The target is a DsrE family protein from the Sulfolobaceae, a family of archaea; the sequence used here may be a single domain of it. The site is mostly helical, mixing charged side chains with hydrophobic ones, and the binder is an antibody Fv. All structures and changes in binding below come from computation, not experiment.

Target sequence: MKYLISVLTDPTESRSNMAKVAHAILYAIELKKNGHEVLIYFDGGGIKAVENENLRKYIDLVVKEGLIYGACGYCASPSHIGGKEKIEKIGIRLIGNEDNHLGIAELVNEGYYPIIV

Starting binder: VH: EVQLVESGGDLVKPGGSLKLSCAASGFTERPNAMSWVRQTPDKRLEWVATILGVGGSEYYPDTVKGRFTISRDNAKNTLYLQMSSLKSEDTAMYYCTRYDSDIGKAGDGMNYWGQGTSVTVSS VL: NIMMTQSPSSLAVSAGEKVTMNCKSSQSLDPWLSVLRDYAWYQQKPGQSPKLLIYWASKRYSGVPDRFTGSGSGTDFTLTISSVQTEDLAVYYCHQEYIFDNNTFGGGTKLEIK

Backbone model:
């Protein structure tokens, strides 16, 4: 099957939120090892996971494993959450831009089953 | 055809420096992680360094940390290993390796290996 | 500091025989973190570079013959060759990788064909 893990949880808000994002990444790896196609989309406050030092090795792992669809470009824009330049430096593409929030529908139409975290 | 070709191996004295290169060709997809792995004269394999495809995070074992620096130039599809403070135990065949870069399928281990370049550290 | 202990260091068999070689990691992980550790087997024929045979402990890489089987869990892993062919003359290395900065090869098992 095809899965999309959409990470909206902001890991900087609490240790519980940090654990949720870490588990979402573990689920992505587990699903891949079980023969599924898996993509991760960092959306909303979840884009803060990309530059979080406590999650650095997890982010690097899912980048290496080819699991990243992208991060929300609307959310990463300076007029919103910010972080666009750091996200691109890590090698994660931006989806949408300051004027255009793109959600999950395109991937769902391609057969990805969404999991929201 | 995918190829990895190492160069720059040489005979050097202890305390010396050397820079290895690895030319990557035939990859049509996004850059992915690449590594250096060395094979010592007793045929043991030892991981030396890994660098991610974009963003440039670097990882090293304690045995070379602070002495070796991995880098890459994605525009040239070239991987580098800068070695300094070389020791006799750094004598090895140095292999360039690469992980699969297919989105959704990457991570099958180091499935691309070059032919190696020989480094000898001797007085 | 994960050590991979591989045994035997060498063996010699006749073509057609079954071969089993073993690898043991020095450290176990909590079960739910074990997904982050990848076990692999590499084959190095004389004069050649290593090549990937088995990944994720038991998955054959593309083009690897069915006679090669990887198995194991936790800290104990095996590579089995069900009917050895003359072209299987090689050194076999087990390997583990855990979150990048933990990447270790076993010492190798040299397989000779009588």
């Amino acid at each position: 099957m095809k899965y999309l893990i959409s990470v909206l949880t902001d890991p900087t808000e609490s240790r519980s939120n940090m654990a949720k994002v870490a588990h979402a990444i573990l689920y992505a790896i587990e699903l891949k090892k079980n023969g599924h196609e898996v993509l991760i989309y960092f959306d909303g406050g979840g884009i803060k996971a990309v530059e979080n030092e406590n999650l650095r090795k997890y982010i690097d792992l899912v980048v290496k494993e080819g699991l990243i669809y992208g991060a929300c470009g609307y959310c990463a824009s300076p007029s919103h959450i910010g972080g666009k330049e750091k996200i691109e430096k890590i090698g994660i593409r931006l989806i949408g831009n300051e004027d255009n929030h793109l959600g999950i529908a395109e991937l769902v139409n391609e057969g990805y089953y969404p999991i929201i975290v | 055809e995918v190829q990895l070709v190492e160069s720059g191996g040489d005979l050097v004295k202890p305390g010396g420096s050397l820079k290895l290169s690895c030319a990557a060709s035939g990859f049509t997809e996004r850059p992915n992680a690449m590594s250096w792995v060395r094979q010592t004269p007793d045929k043991r394999l030892e991981w030396v360094a890994t660098i991610l495809g974009v963003g440039g995070s670097e990882y090293y074992p304690d045995t070379v940390k602070g002495r070796f620096t991995i880098s890459r130039d994605n525009a040239k599809n070239t991987l580098y290993l800068q070695m300094s403070s070389l020791k006799s135990e750094d004598t090895a065949m140095y292999y360039c390796t690469r992980y699969d870069s297919d989105i959704g399928k990457a991570g099958d281990g180091m499935n691309y290996w070059g032919q190696g370049t020989s480094v000898t550290v001797s007085s | 500091n994960i050590m991979m202990t591989q045994s035997p260091s060498s063996l010699a068999v006749s073509a057609g025989e079954k071969v089993t070689m073993n690898c043991k990691s020095s450290q176990s992980l909590d079960p739910w973190l074990s997904v982050l550790r990848d076990y692999a087997w590499y084959q190095q024929k004389p004069g050649q570079s290593p090549k990937l045979l088995i990944y994720w402990a038991s998955k054959r890489y593309s083009g690897v013959p069915d006679r090669f089987t990887g198995s194991g869990s936790g800290t104990d892993f095996t590579l089995t060759i069900s009917s050895v062919q003359t072209e299987d003359l090689a050194v076999y290395y087990c390997h583990q990788e855990y979150i990048f900065d933990n990447n270790t090869f076993g010492g190798g098992t040299k397989l000779e064909i009588k």

Binder residues carry the prefix H: (heavy chain) or L: (light chain) and are numbered sequentially along each chain. Residues without a prefix belong to the target.

One stretch of the site runs from H23 to K33 and initially meets CDR-L1 and CDR-L2. Another, from R56 to G66, meets CDR-H2, CDR-H3 and CDR-L3. CDR-H2 also reaches K89 and G91. Each round mutates the reference, meaning the best design so far, and is compared with it.

## Round 1: H:G56A

H:G56A makes predicted binding stronger. Neither glycine nor alanine holds a steady contact with the target from this CDR-H2 position, so the contacts do not explain the gain. Alanine restricts the backbone more than glycine and may steady the loop. The mutant becomes the reference.

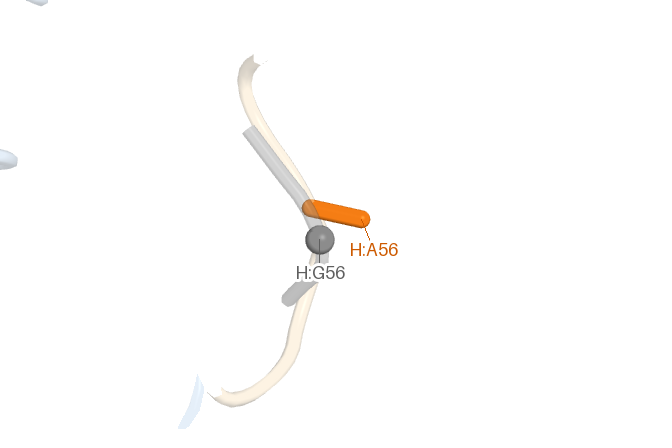
H:G56A, with no target residue near enough to draw; close-ups show the old side chain in gray, the new one in orange and target residues in blue. These views use one predicted model apiece and draw its polar contacts as dashes; some don't hold up in repeat predictions, and the text doesn't count them.

## Round 2: H:Y59Q + L:W32S

With H:Y59Q + L:W32S, predicted binding is much weaker. In the reference, H:Y59 of CDR-H2 lies against K57 and D60 and hydrogen-bonds to D60, while L:W32 of CDR-L1 covers H23, L26 and Y27. The mutant cannot be placed reliably on the target. Both positions lose an aromatic surface, and either loss could be responsible.

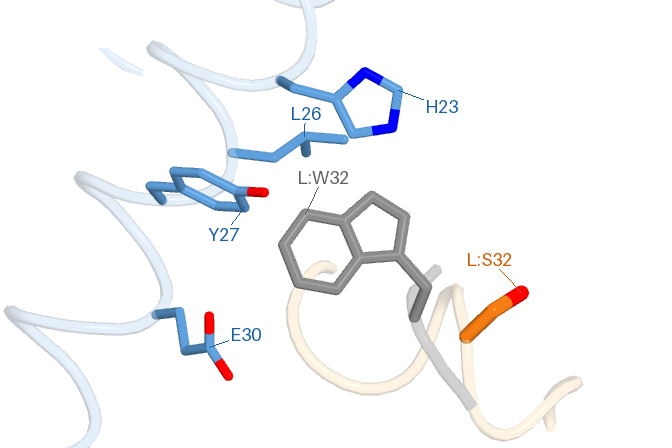
L:W32S beside H23, L26, Y27 and E30.

## Round 3: H:S57A + H:G107R

H:S57A + H:G107R weakens predicted binding sharply. Alanine lacks the hydroxyl of H:S57, a CDR-H2 residue hydrogen-bonded to R56 and D60. In CDR-H3, H:G107 only grazes K32 and E65, and arginine may be too bulky there. No dependable model of the complex emerges, and the two effects cannot be separated.

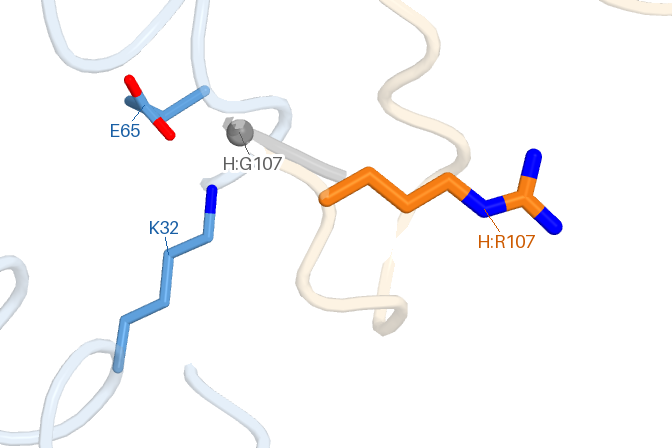
H:G107R near K32 and E65.

## Round 4: L:W32L

L:W32L leaves predicted binding about the same. Leucine keeps the contacts with L26 and Y27 but gives up H23. A medium-sized hydrophobic side chain therefore seems sufficient on this patch. The reference keeps tryptophan.

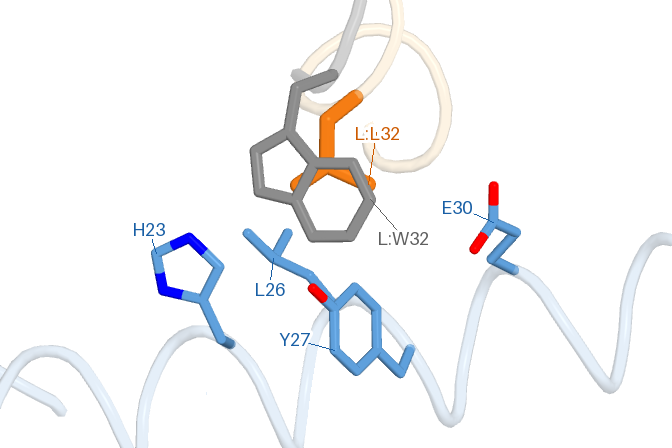
L:W32L among H23, L26, Y27 and E30.

## Round 5: H:Y59P + L:W32M

Predicted binding is far weaker for H:Y59P + L:W32M. The model offers no trustworthy arrangement in which to read new contacts. Proline cannot replace the tyrosine's hydrogen bond to D60 or its broad face against K57, and it may distort the backbone. Since leucine is tolerated at L:32, H:Y59P is the likelier cause, though methionine is not tested alone.

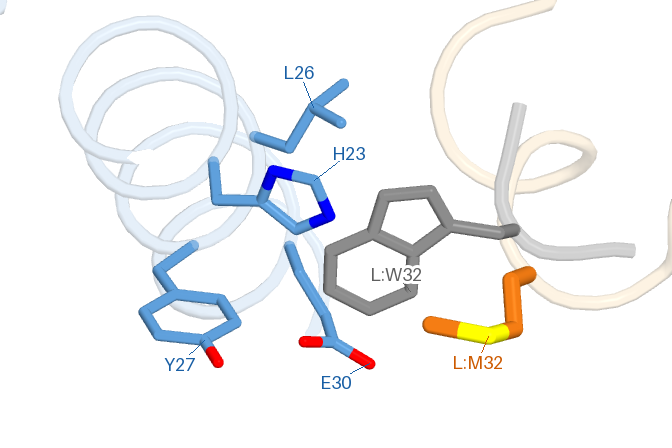
L:W32M laid onto the earlier design's pose, next to H23, L26, Y27 and E30.

## Round 6: H:Y99W + L:W56Q

H:Y99W + L:W56Q gives much weaker predicted binding. H:Y99 of CDR-H3 normally rests against K64, and L:W56 of CDR-L2 against K32 and K33. Aromatic rings suit lysine because they can cover its long hydrocarbon stem. Glutamine removes such a ring and tryptophan may crowd K64, but the mutant's placement is too uncertain to tell which matters.

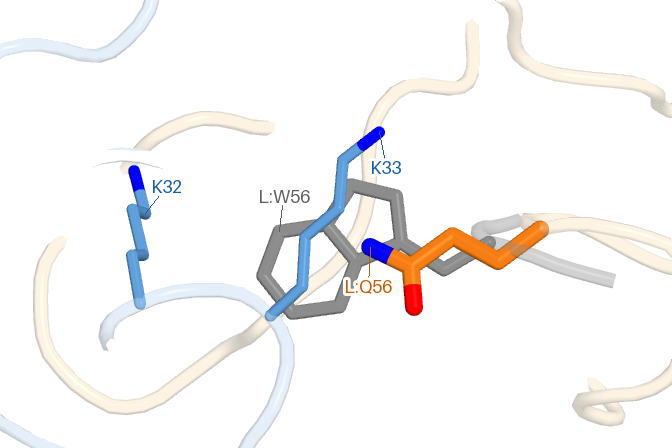
L:W56Q facing K32 and K33.

## Round 7: H:A106S + H:D108G

After H:A106S + H:D108G, predicted binding is stronger. The backbone hydrogen bond from H:A106 to K32 disappears, and neither new CDR-H3 residue touches the target steadily, nor did H:D108.

The gains appear nearby: H:S101 settles against E65, and the H:G107 backbone hydrogen-bonds to K64. Meanwhile, H:N32 loses its hydrogen bond to the K64 backbone and L:E97 its salt bridge to K64. The loop seems to sit differently, perhaps helped by glycine's flexibility or by the removal of an acid near E65. Neither mutation can be credited alone, and both enter the reference.

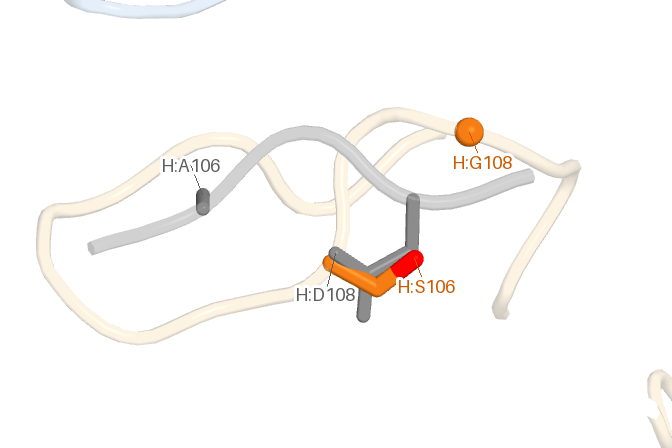
H:A106S + H:D108G, with the old binder laid onto the new pose and no target residue near enough to draw.

## Round 8: L:I99F

Predicted binding hardly changes with L:I99F. Isoleucine at this CDR-L3 position touches K57, whereas phenylalanine also reaches Y58 and L61. Elsewhere, L:L36 picks up I29 and H:Y59 loses contact with K57. The wider hydrophobic coverage brings no clear net benefit, so the reference stands.

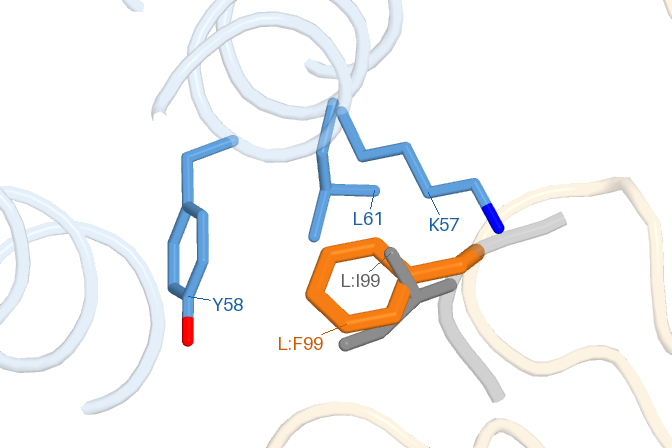
L:I99F alongside K57, Y58 and L61.

## Round 9: H:Y59L + H:Y99K

H:Y59L + H:Y99K makes predicted binding much weaker, with no reliable placement on the target. Leucine cannot hydrogen-bond to D60 as tyrosine does, and lysine would put a positive charge where a ring lay against K64. Each replacement of H:Y59 has gone with a large drop, but always alongside another mutation, so its importance remains an inference.

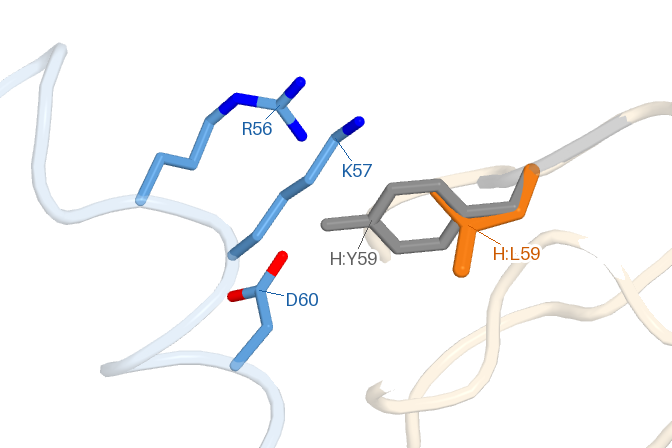
H:Y59L laid onto the earlier design's pose, near R56, K57 and D60.

## Round 10: H:G107N + L:L33D

For H:G107N + L:L33D, predicted binding is weaker. Asparagine only brushes K64 and E65, without the backbone hydrogen bond that glycine made to K64. H:S101 also loses its hold on the K64 backbone and on E65, although H:S106 now meets E65. In CDR-L1, aspartate gives up leucine's faint contact with Y58. A side chain at H:107 plausibly disturbs CDR-H3, but the added charge at L:33 could contribute too.

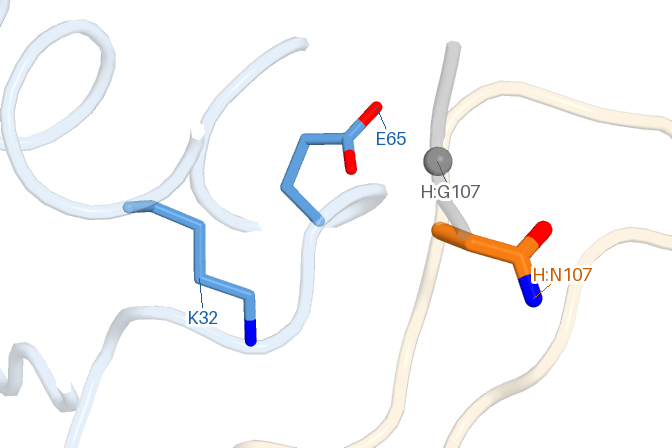
H:G107N close to K32 and E65.

## Round 11: H:V54S + L:I99F

H:V54S + L:I99F strengthens predicted binding. In CDR-H2, valine's contact with G91 gives way to a hydrogen bond from serine to the I90 backbone. Phenylalanine again spans K57, Y58 and L61, L:L36 reaches I29, and the salt bridge between L:E97 and K64 returns.

L:I99F alone made little difference on the same reference, which points to H:V54S, by itself or in concert with the phenylalanine. A small hydroxyl side chain is a natural partner for exposed backbone. Both mutations are carried forward.

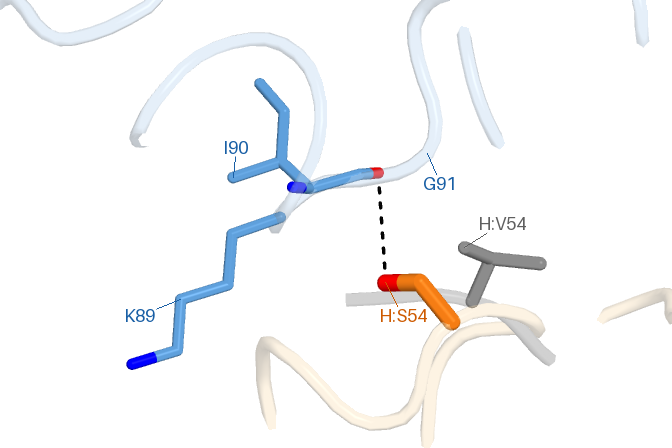
H:V54S next to K89, I90 and G91.

## Round 12: H:A33V

Predicted binding is weaker with H:A33V. Alanine in CDR-H1 just reaches K64, while valine makes fuller contact. K64 is already surrounded by H:Y99, L:F100 and L:E97, so the branched side chain may crowd it. More contact is not necessarily a better fit.

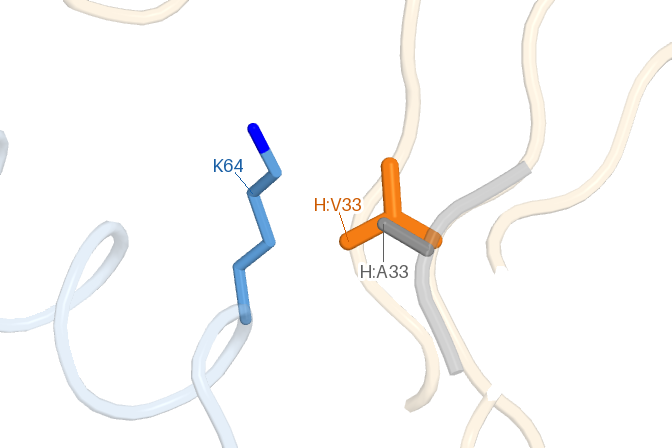
H:A33V beside K64.

## Round 13: H:A33V + H:S101V

H:A33V + H:S101V also yields weaker predicted binding. Both valines lie against K64, and H:101 in CDR-H3 gives up serine's hydrogen bond to the K64 backbone and its contact with E65. That looks like a poor trade, but H:A33V is unfavorable alone, so the cost of H:S101V is unclear.

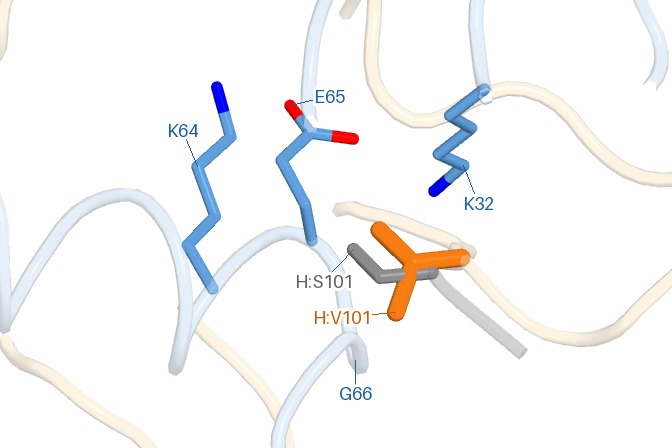
H:S101V amid K32, K64, E65 and G66.

## Round 14: H:I103L + L:F100L

H:I103L + L:F100L has little effect on predicted binding. In CDR-H3, leucine leaves isoleucine's partner E37 and only skims G66, I68 and R93. In CDR-L3, leucine retains phenylalanine's contacts with D60, L61 and K64 and adds K57. The hydrogen bond from H:G107 to K64 and the contact of L:L36 with I29 are lost. These changes may be minor or may offset each other, and neither mutation is kept.

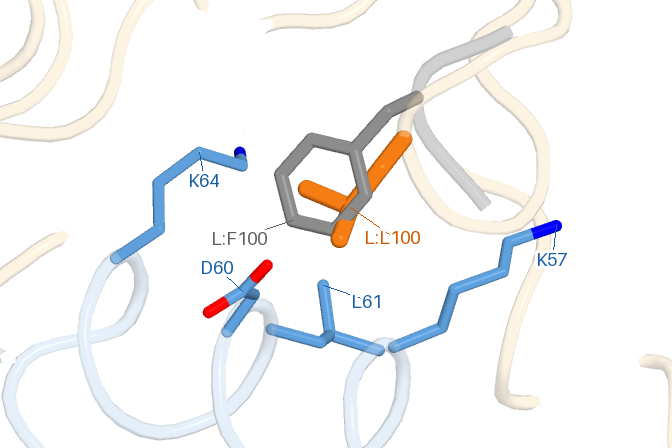
L:F100L against K57, D60, L61 and K64.

## Round 15: H:G108E + L:F99I

With H:G108E + L:F99I, predicted binding becomes far weaker. H:G108 lies at the fringe of E65, and glutamate finds no steady partner. Isoleucine at L:99 keeps K57 but loses Y58 and L61. H:G107 again lets go of K64, and L:L36 of I29.

Isoleucine and phenylalanine fared alike in round 8, so suspicion falls on the glutamate, which may be repelled by E65 or constrain the loop. That reading fits round 7, although the reference has changed since and H:G108E is not isolated.

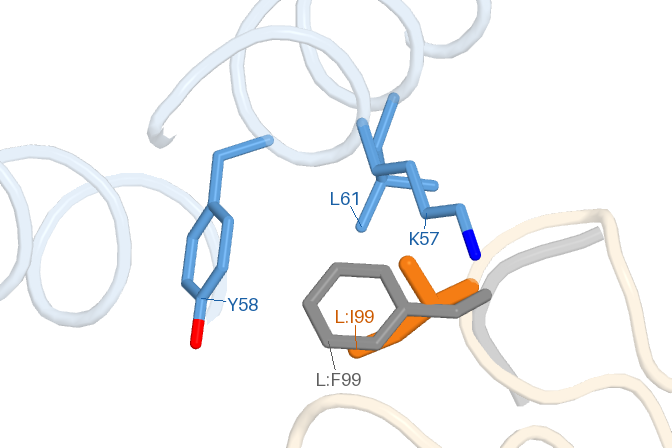
L:F99I near K57, Y58 and L61.

## Round 16: L:W32L + L:F100L

Predicted binding stays roughly level for L:W32L + L:F100L. Leucine at L:32 keeps L26 and exchanges H23 for Y27, while leucine at L:100 covers K57 as well as D60, L61 and K64. L:R37 gains a backbone hydrogen bond to K33, but H:G107 loses its bond to K64 and L:L36 its contact with I29. Neither position appears to need an aromatic ring. The reference is unchanged.

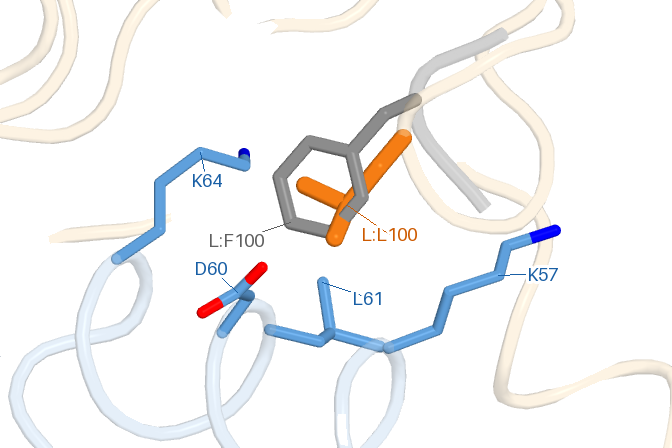
L:F100L with K57, D60, L61 and K64.

## Round 17: H:K105R + L:D38Y

H:K105R + L:D38Y leads to much weaker predicted binding. Lysine and arginine at H:105 in CDR-H3 both make only glancing contact with K32. L:D38 in CDR-L1 forms a salt bridge with K33, despite sitting near the like charge of E65. Tyrosine touches both and hydrogen-bonds to E65, but the salt bridge is gone, as are the contacts of L:L36 with I29 and L:F99 with L61. Lost charge pairing and added bulk are the likelier explanation, though the arginine cannot be ruled out.

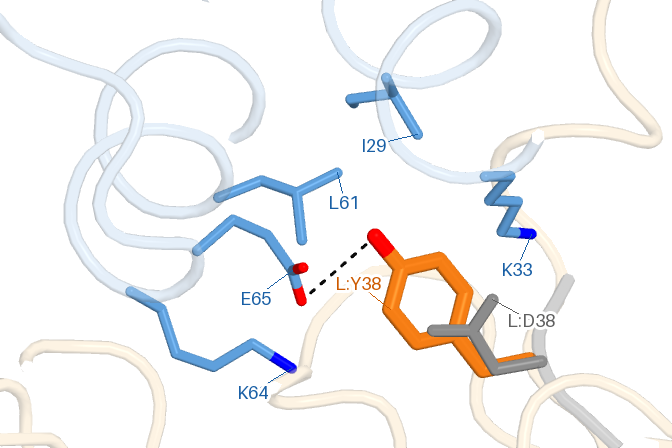
L:D38Y surrounded by I29, K33, L61, K64 and E65.

## The resulting design

The best design is the reference from round 11, carrying H:V54S + H:G56A + H:A106S + H:D108G + L:I99F. Its predicted binding is much stronger than that of the starting Fv, and its interface is modelled with confidence. In this complex H:A56 rests against I90.

Final binder: VH: EVQLVESGGDLVKPGGSLKLSCAASGFTERPNAMSWVRQTPDKRLEWVATILGSGASEYYPDTVKGRFTISRDNAKNTLYLQMSSLKSEDTAMYYCTRYDSDIGKSGGGMNYWGQGTSVTVSS VL: NIMMTQSPSSLAVSAGEKVTMNCKSSQSLDPWLSVLRDYAWYQQKPGQSPKLLIYWASKRYSGVPDRFTGSGSGTDFTLTISSVQTEDLAVYYCHQEYFFDNNTFGGGTKLEIK

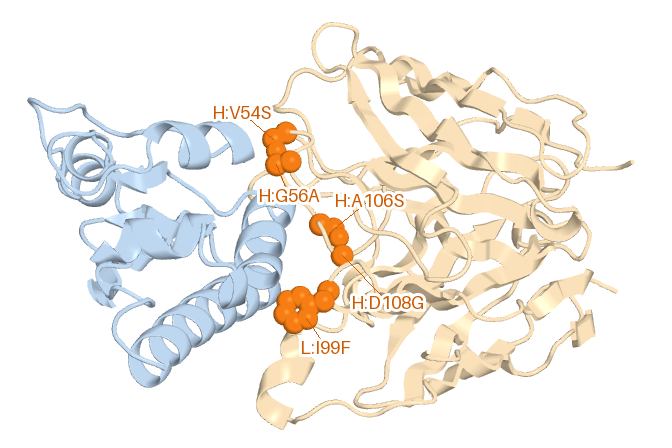
The whole final complex, with the target in pale blue, the binder in pale orange and side chains that differ from the start as orange spheres.

## What this target wants

The predictions favor hydroxyl side chains in CDR-H2: H:S54 for the I90 backbone, H:S57 for R56 and D60, and H:Y59 for D60, with alanine preferred to glycine at H:56. They favor acids opposite the lysines, with L:D38 at K33, L:E97 at K64 and L:D101 at K57, and rings along lysine stems at H:Y99 and L:W56. Much of this rests on paired mutations, and L:E97 and L:D101 are supported by modelled contacts alone.

The hydrophobic patches look more forgiving. Tryptophan or leucine serves at L:32 over L26, and phenylalanine or leucine at L:100 over L61, while L:F99 extends coverage to Y58.

Around K64 and E65, the predictions favor small residues: H:A33, H:S101, H:G107 and H:G108. They argue against extra bulk beside K64, an acid at H:108, and trading an established salt bridge or hydrogen bond for more surface contact.